# Antibody replacements against a Hyphomicrobiales host attachment protein

The target was a Hyphomicrobiales protein annotated as required for attachment to host cells, possibly a single domain of it. The site was a mostly helical surface mixing charged and hydrophobic side chains, bordered by strands and loops.

Target sequence: MKDSIRLKHDGWVVVADGNKALFLTNAGTEHHPNLTVFRKETQDNPPNREQTSDRPGRLSDGPQGHRSAVQEADWHALAEDDFAADLAEMLYKRAHKGKFDEIVLVAAPSVLGQVRKHLHKEVSDRIIAEIDKDLTNHPVDRIEKLVFGG

Starting antibody Fv: VH: QVQLQESGPGLVKPSETLSLTCTVSGYSISFIPTLGWIRQPPGKGLEWIGSIDLYGDTDYNPSLKTRVTISVDTSKNQFSLKLSSVTAADTAVYYCARLRRRWDRLLGRFYAYFDIWGQGTMVTVSS VL: QSALTQPPSASGSPGQSVTISCTGTSSDVRDTDYISWYQQHPGKAPKLMIYEVSKRPSGVPDRFSGSKSGNTASLTVSGLQAEDEADYYCSSWTSSDRLVFGGGTKLTVL

This is the structural model for those sequences.
Amino acid sequence: MKDSIRLKHDGWVVVADGNKALFLTNAGTEHHPNLTVFRKETQDNPPNREQTSDRPGRLSDGPQGHRSAVQEADWHALAEDDFAADLAEMLYKRAHKGKFDEIVLVAAPSVLGQVRKHLHKEVSDRIIAEIDKDLTNHPVDRIEKLVFGG
Amino acid sequence: QVQLQESGPGLVKPSETLSLTCTVSGYSISFIPTLGWIRQPPGKGLEWIGSIDLYGDTDYNPSLKTRVTISVDTSKNQFSLKLSSVTAADTAVYYCARLRRRWDRLLGRFYAYFDIWGQGTMVTVSS
Amino acid sequence: QSALTQPPSASGSPGQSVTISCTGTSSDVRDTDYISWYQQHPGKAPKLMIYEVSKRPSGVPDRFSGSKSGNTASLTVSGLQAEDEADYYCSSWTSSDRLVFGGGTKLTVL
């Protein structure tokens, strides 16, 4: 990917992590981009994580930490793959209906790898750039700077 | 958690239209879900009826296609099944279920499965 | 008609392993490589036990496993327990974008 991304008007930027995605469209031009959010998606994935406010404990609450740690890691990886597959299916339906012609994907490398496993050619042919950063918690103006080289 | 609940009349007269609603609650992902309808006659196996996504795109079992309409009301997270011209052969438990659809990049094909099912509602077709 | 054939019944004693087969035509099994398995207790809704051949959803014990060889997919239930007595259905997504279920297997725990 080059230092300067040119995204046409109505092109998409999708910023994702393992359980949420932010969908932005370029309401400006390719030379003067202006990203606006049009959709946010969140998977209700780890129930204890949200309710326990990032407590380091485990669901099993177990001194059987080896099995519990392996089981927790398996749940997390399966949940991220499920979210990545859902994202890929949503992008396919939108690409197939002509809702975007160009897209930039922004996610951590592991999430990008999971999404690629499920991407149909109709979506992958529209990807003009991939940025391997987790920006889901950044304000739109920071996302815009990082995507377009600001 | 995502929950699915079927509702509708338990008794329908022959030649009339069977009409059911599936209400989705607790869904934390607002991606376009696809919902399927499946039925099971008493003592028999499962039969897929059809599916619909939130854009309204449907896919029907060819054996039922001429009698089936599936629709969606995205504002209420509700899906509906109508089966016209029913006979006693349409007596069954009717389930709604969430369909997860995946593209298999290696095979170049879609595949799907139902990961969350409603409890089912019995519909009897009788005069 | 359905390309997925299951034995109508299977049985095993507590603690043993039982394998349930699901055999299809080349077009319904060989082409897809993917079979799902559902468990259904009497009067209850089906529950997904295995998807994408061998993956287990949250809450399914690891004594349930899935595999595929050639035109046959298999569900293996090891360490058989009384609560495993149920009907089991395989399914696949056909090339015509249609889900097909097998005829079902009644598993009896002896």

All structures and binding outcomes here were computed predictions, and none was measured in an experiment. Binder residues carry H: or L: for the heavy or light chain, and target residues have no prefix. Numbering is sequential along each chain, without an antibody numbering scheme. Each mutant was made from, and compared with, the best design so far, called the parent.

## CDR-H3 and the light-chain loops

H:F110Y added a hydroxyl to a CDR-H3 ring that rested against Tyr92 and His120. Predicted affinity was lower, and the replacement was dropped. The mutant had no reliable pose, so its contacts could not be read, but the spot may have poorly accommodated a polar group.

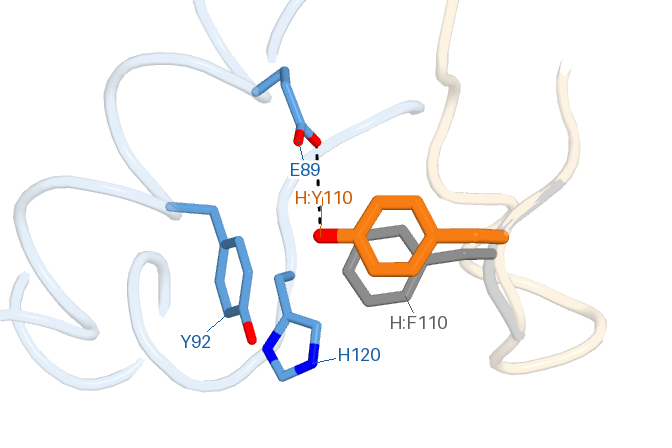
H:F110Y near Glu89, Tyr92 and His120, with the old side chain gray, the new one orange and target residues blue, as in all the close-ups. Throughout, dashed lines are the polar contacts of just the one model drawn; the text counts only contacts that most of the models share.

L:L99W enlarged a CDR-L3 residue that made no consistent contact with the target. Predicted affinity was essentially unchanged, so the parent stayed. The tryptophan found no partner either, although the pose moved and two salt bridges disappeared, H:Arg101 to Glu89 and H:Arg102 to Asp82.

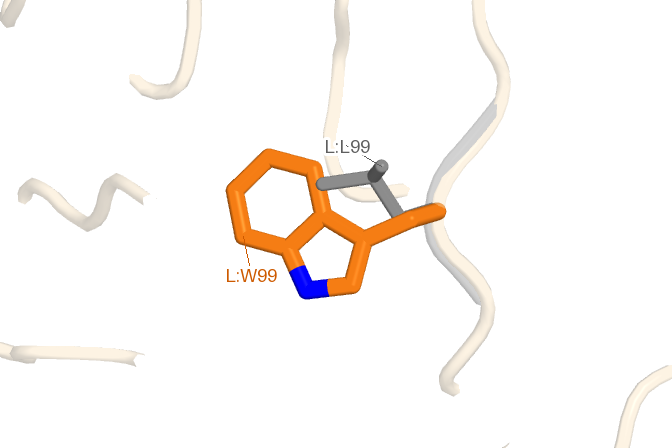
L:L99W, with the old binder superposed on the new pose and no target residue near enough to draw.

H:L106R + L:I35V changed a CDR-H3 leucine and a CDR-L1 isoleucine, neither in steady contact with the target. Predicted affinity was much higher, and this mutant became the parent. Neither new side chain engaged the target, and H:Trp103 even lost its packing against His118, so the contacts did not explain the gain. An effect on loop shape was possible, but neither replacement could be credited separately.

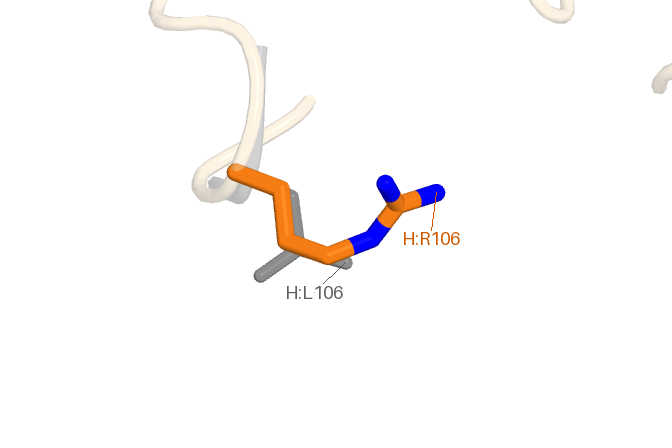
H:L106R, with no target residue within drawing distance.

## Around the central helix

H:R101E reversed the charge of a CDR-H3 arginine that lay against Glu89, close to the similarly charged Lys93. The result was a far lower predicted affinity, and the mutant was discarded. No dependable pose emerged. Glutamate might have suited Lys93, but repulsion from Glu89 and the nearby acidic residues probably mattered more.

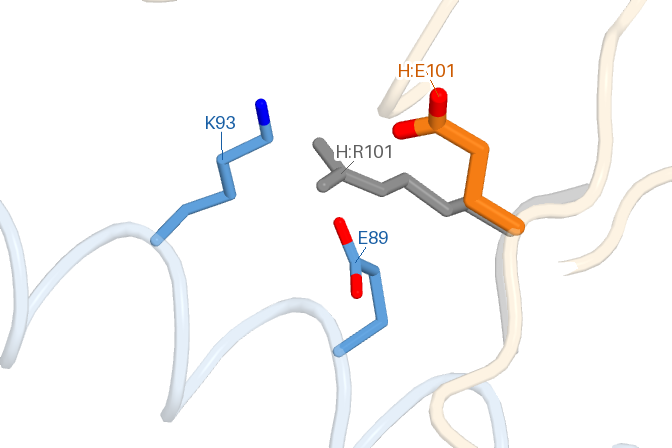
H:R101E superposed on the parent's pose, beside Glu89 and Lys93.

H:I32K put a positive charge into CDR-H1, where the isoleucine had no stable target contact. This mutant had lower predicted affinity and was not kept. In a shifted pose the lysine just grazed Arg39, while H:Phe31 gained packing on Phe23 and H:Trp103 regained His118. Bringing two positive side chains together may have cost more than that packing returned.

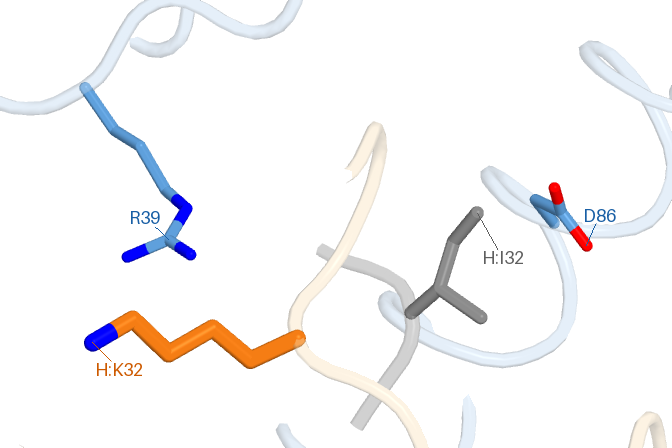
H:I32K with target residues Arg39 and Asp86.

H:Y55L + H:R101P replaced both the CDR-H2 tyrosine lying against Lys93, Lys97 and Lys99 and the arginine on Glu89. Predicted affinity fell much lower, leaving the parent in place. The mutant could not be positioned with confidence. Leucine lacked a broad ring for the lysine chains to rest on, and proline removed a charge while restricting the backbone, so either could have been responsible.

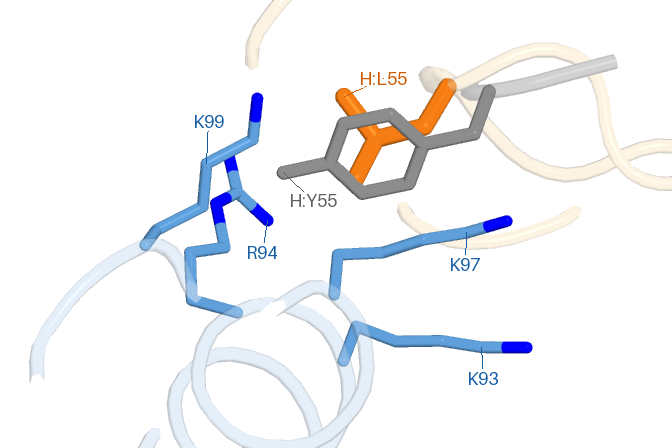
H:Y55L superposed on the parent's pose, among Lys93, Arg94, Lys97 and Lys99.

H:T34L + H:R102F altered a threonine that brushed Lys93 and an arginine that packed against Ala85 and formed a salt bridge with Asp86. The pair gave lower predicted affinity and was set aside. The leucine only skimmed Glu89, and the phenylalanine kept Ala85 but could not pair with Asp86.

The pose also moved. H:Arg101 left Glu89, H:Trp103 gained packing and a backbone hydrogen bond with His118, and H:Arg105 traded its hydrogen bond to the Arg116 backbone for one between its own backbone and that of Lys117. Weaker pairing with the acidic residues was a plausible cause, though neither replacement was tested alone.

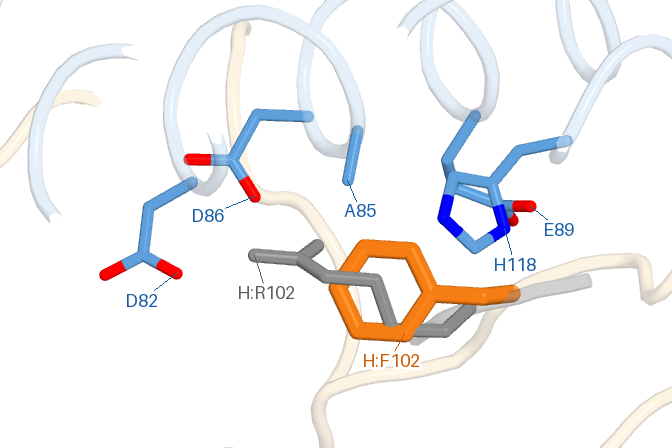
H:R102F near Asp82, Ala85, Asp86, Glu89 and His118.

## The histidine patch and its neighbors

H:F110Q + L:R56Y exchanged the ring on Tyr92 and His120 for an amide, and changed a CDR-L2 arginine that made glancing contact with Leu78. Predicted affinity came out far lower, and neither replacement was retained. There was no trustworthy pose. Together with the earlier tyrosine, this suggested that H:110 preferred a nonpolar ring, although the light-chain replacement may have contributed.

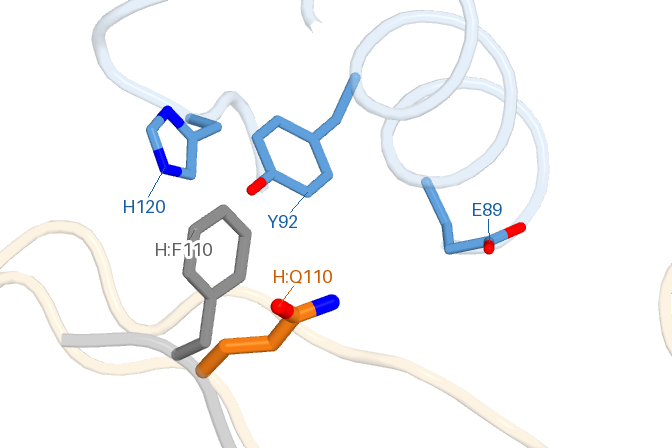
H:F110Q beside Glu89, Tyr92 and His120.

H:W103R + H:R105K replaced a tryptophan resting on Leu119 and His120, along with an arginine that lay against Lys117 and hydrogen-bonded to the Arg116 backbone. Much lower predicted affinity ruled this mutant out, and its placement was uncertain. Arginine at H:103 would have swapped aromatic packing for positive charge near a basic stretch, while lysine at H:105 offered fewer hydrogen-bond donors. Their effects could not be separated.

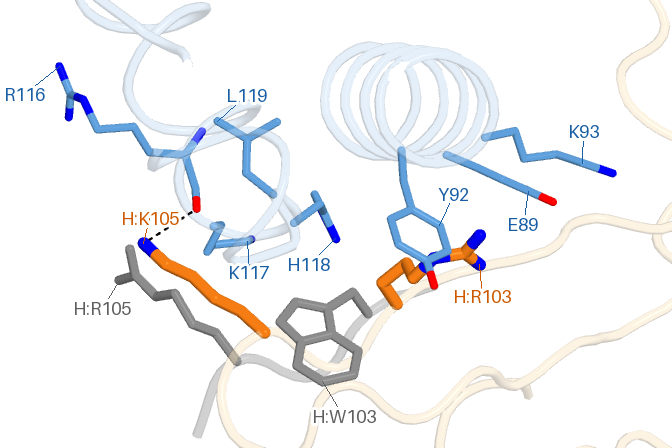
H:W103R + H:R105K with nearby target residues including Arg116, Lys117, His118 and Leu119.

H:D53Y changed the CDR-H2 aspartate that packed against Lys93 and formed a salt bridge with it. Predicted affinity was far lower, so the aspartate stayed. No credible pose was obtained. Tyrosine probably both removed the charge pairing and crowded a space suited to a short side chain.

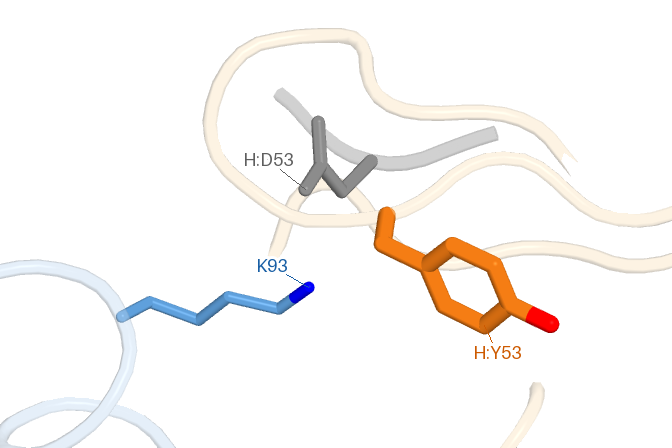
H:D53Y superposed on the parent's pose, next to Lys93.

H:W103F put a smaller aromatic in place of the tryptophan on Leu119 and His120. Predicted affinity was higher, making this the new parent. The phenylalanine kept both contacts, added packing on His118 and hydrogen-bonded to that residue through its backbone.

Nearby, H:Arg105 released the Arg116 backbone and formed hydrogen bonds to Ser124, to the Leu119 backbone and, through its own backbone, to that of Lys117. The compact ring probably let the loop settle more snugly against this patch.

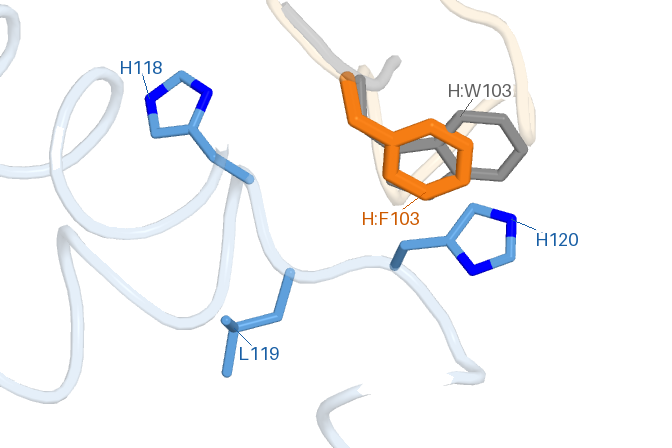
H:W103F with His118, Leu119 and His120.

## The light chain and the base of CDR-H3

L:L99W was tried on this new parent, where the leucine still had no steady target partner. Predicted affinity stayed about level, and the replacement was not adopted. The tryptophan again made no lasting contact, suggesting that the position contributed little.

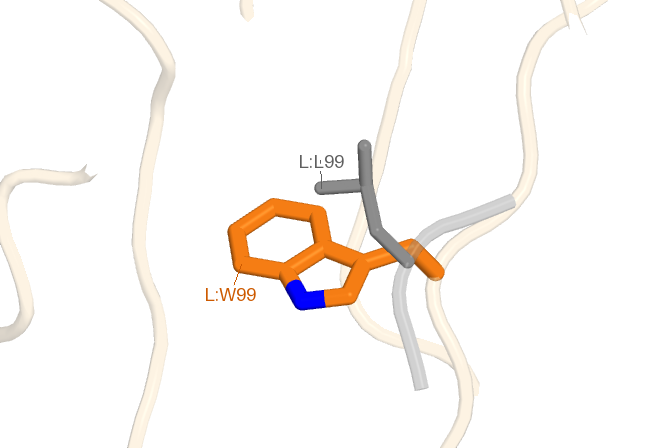
L:L99W, with no target residue close enough to show.

H:R98S shortened the arginine at the base of CDR-H3 that formed a salt bridge with Asp44. This left predicted affinity much lower, and the parent was retained. The mutant had no convincing pose. Serine lacked the reach and charge to pair with Asp44, and the loop itself may also have lost support.

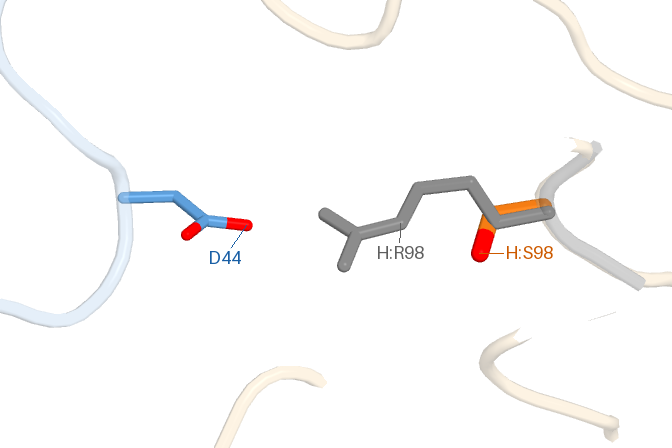
H:R98S superposed on the parent's pose, with Asp44.

L:R56W replaced the CDR-L2 arginine, which now lightly touched Trp75 and Leu78. Predicted affinity was about the same, so the parent stood. The tryptophan made no consistent contact. As the pose shifted, L:Asp62 gained a salt bridge with Arg67 and H:Arg105 lost its hydrogen bond to Ser124, changes that may have offset each other.

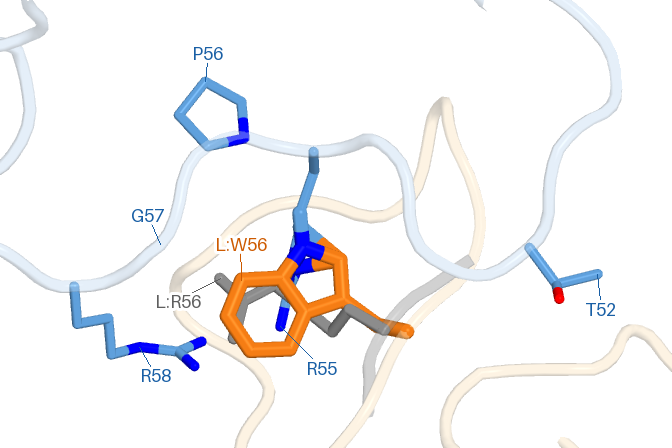
L:R56W, with the old binder superposed on the new pose, near Thr52, Arg55, Pro56, Gly57 and Arg58.

## What the target favored

The best design carried H:L106R + L:I35V + H:W103F. Its predicted affinity was much higher than that of the starting antibody, and its interface was modelled with confidence.

Final sequences: VH: QVQLQESGPGLVKPSETLSLTCTVSGYSISFIPTLGWIRQPPGKGLEWIGSIDLYGDTDYNPSLKTRVTISVDTSKNQFSLKLSSVTAADTAVYYCARLRRRFDRRLGRFYAYFDIWGQGTMVTVSS VL: QSALTQPPSASGSPGQSVTISCTGTSSDVRDTDYVSWYQQHPGKAPKLMIYEVSKRPSGVPDRFSGSKSGNTASLTVSGLQAEDEADYYCSSWTSSDRLVFGGGTKLTVL

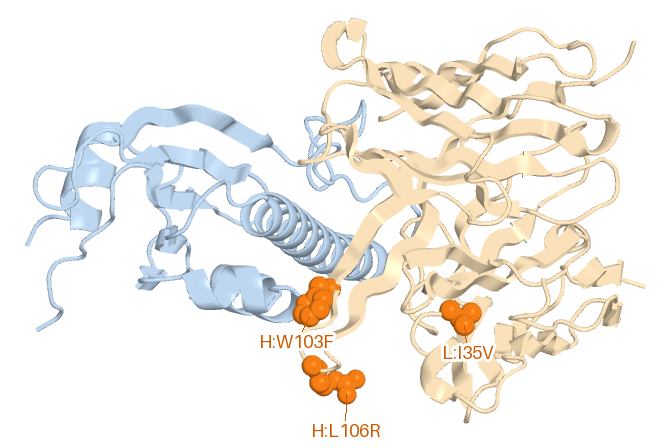
The whole final complex, with the target pale blue, the binder pale orange and side chains that differ from the start shown as orange spheres.

The predictions favored a heavy-chain interface with locally matched charges. Arginines at H:98, H:101 and H:102 faced Asp44, Glu89 and the Asp82/Asp86 pair, respectively, while a short acidic side chain at H:53 met Lys93. The salt bridges from H:Arg100 to Asp86 and H:Asp57 to Lys97 fitted this pattern but were not tested.

Aromatics supplied much of the packing. Phenylalanine was preferred at H:103, against His118 through His120, and at H:110, against Tyr92 and His120. H:Phe31, never varied, covered the patch around Phe83, Leu87 and Met90. H:Tyr55 and H:Arg105 provided hydrogen bonds, though each was replaced only as part of a pair. H:Arg106 and L:Val35 were worth keeping together despite their unexplained benefit.

The predictions argued against removing salt bridges, placing an acid at H:101 or a lysine at H:32, and making H:110 more polar. Tryptophan at L:56 or L:99 offered no predicted gain.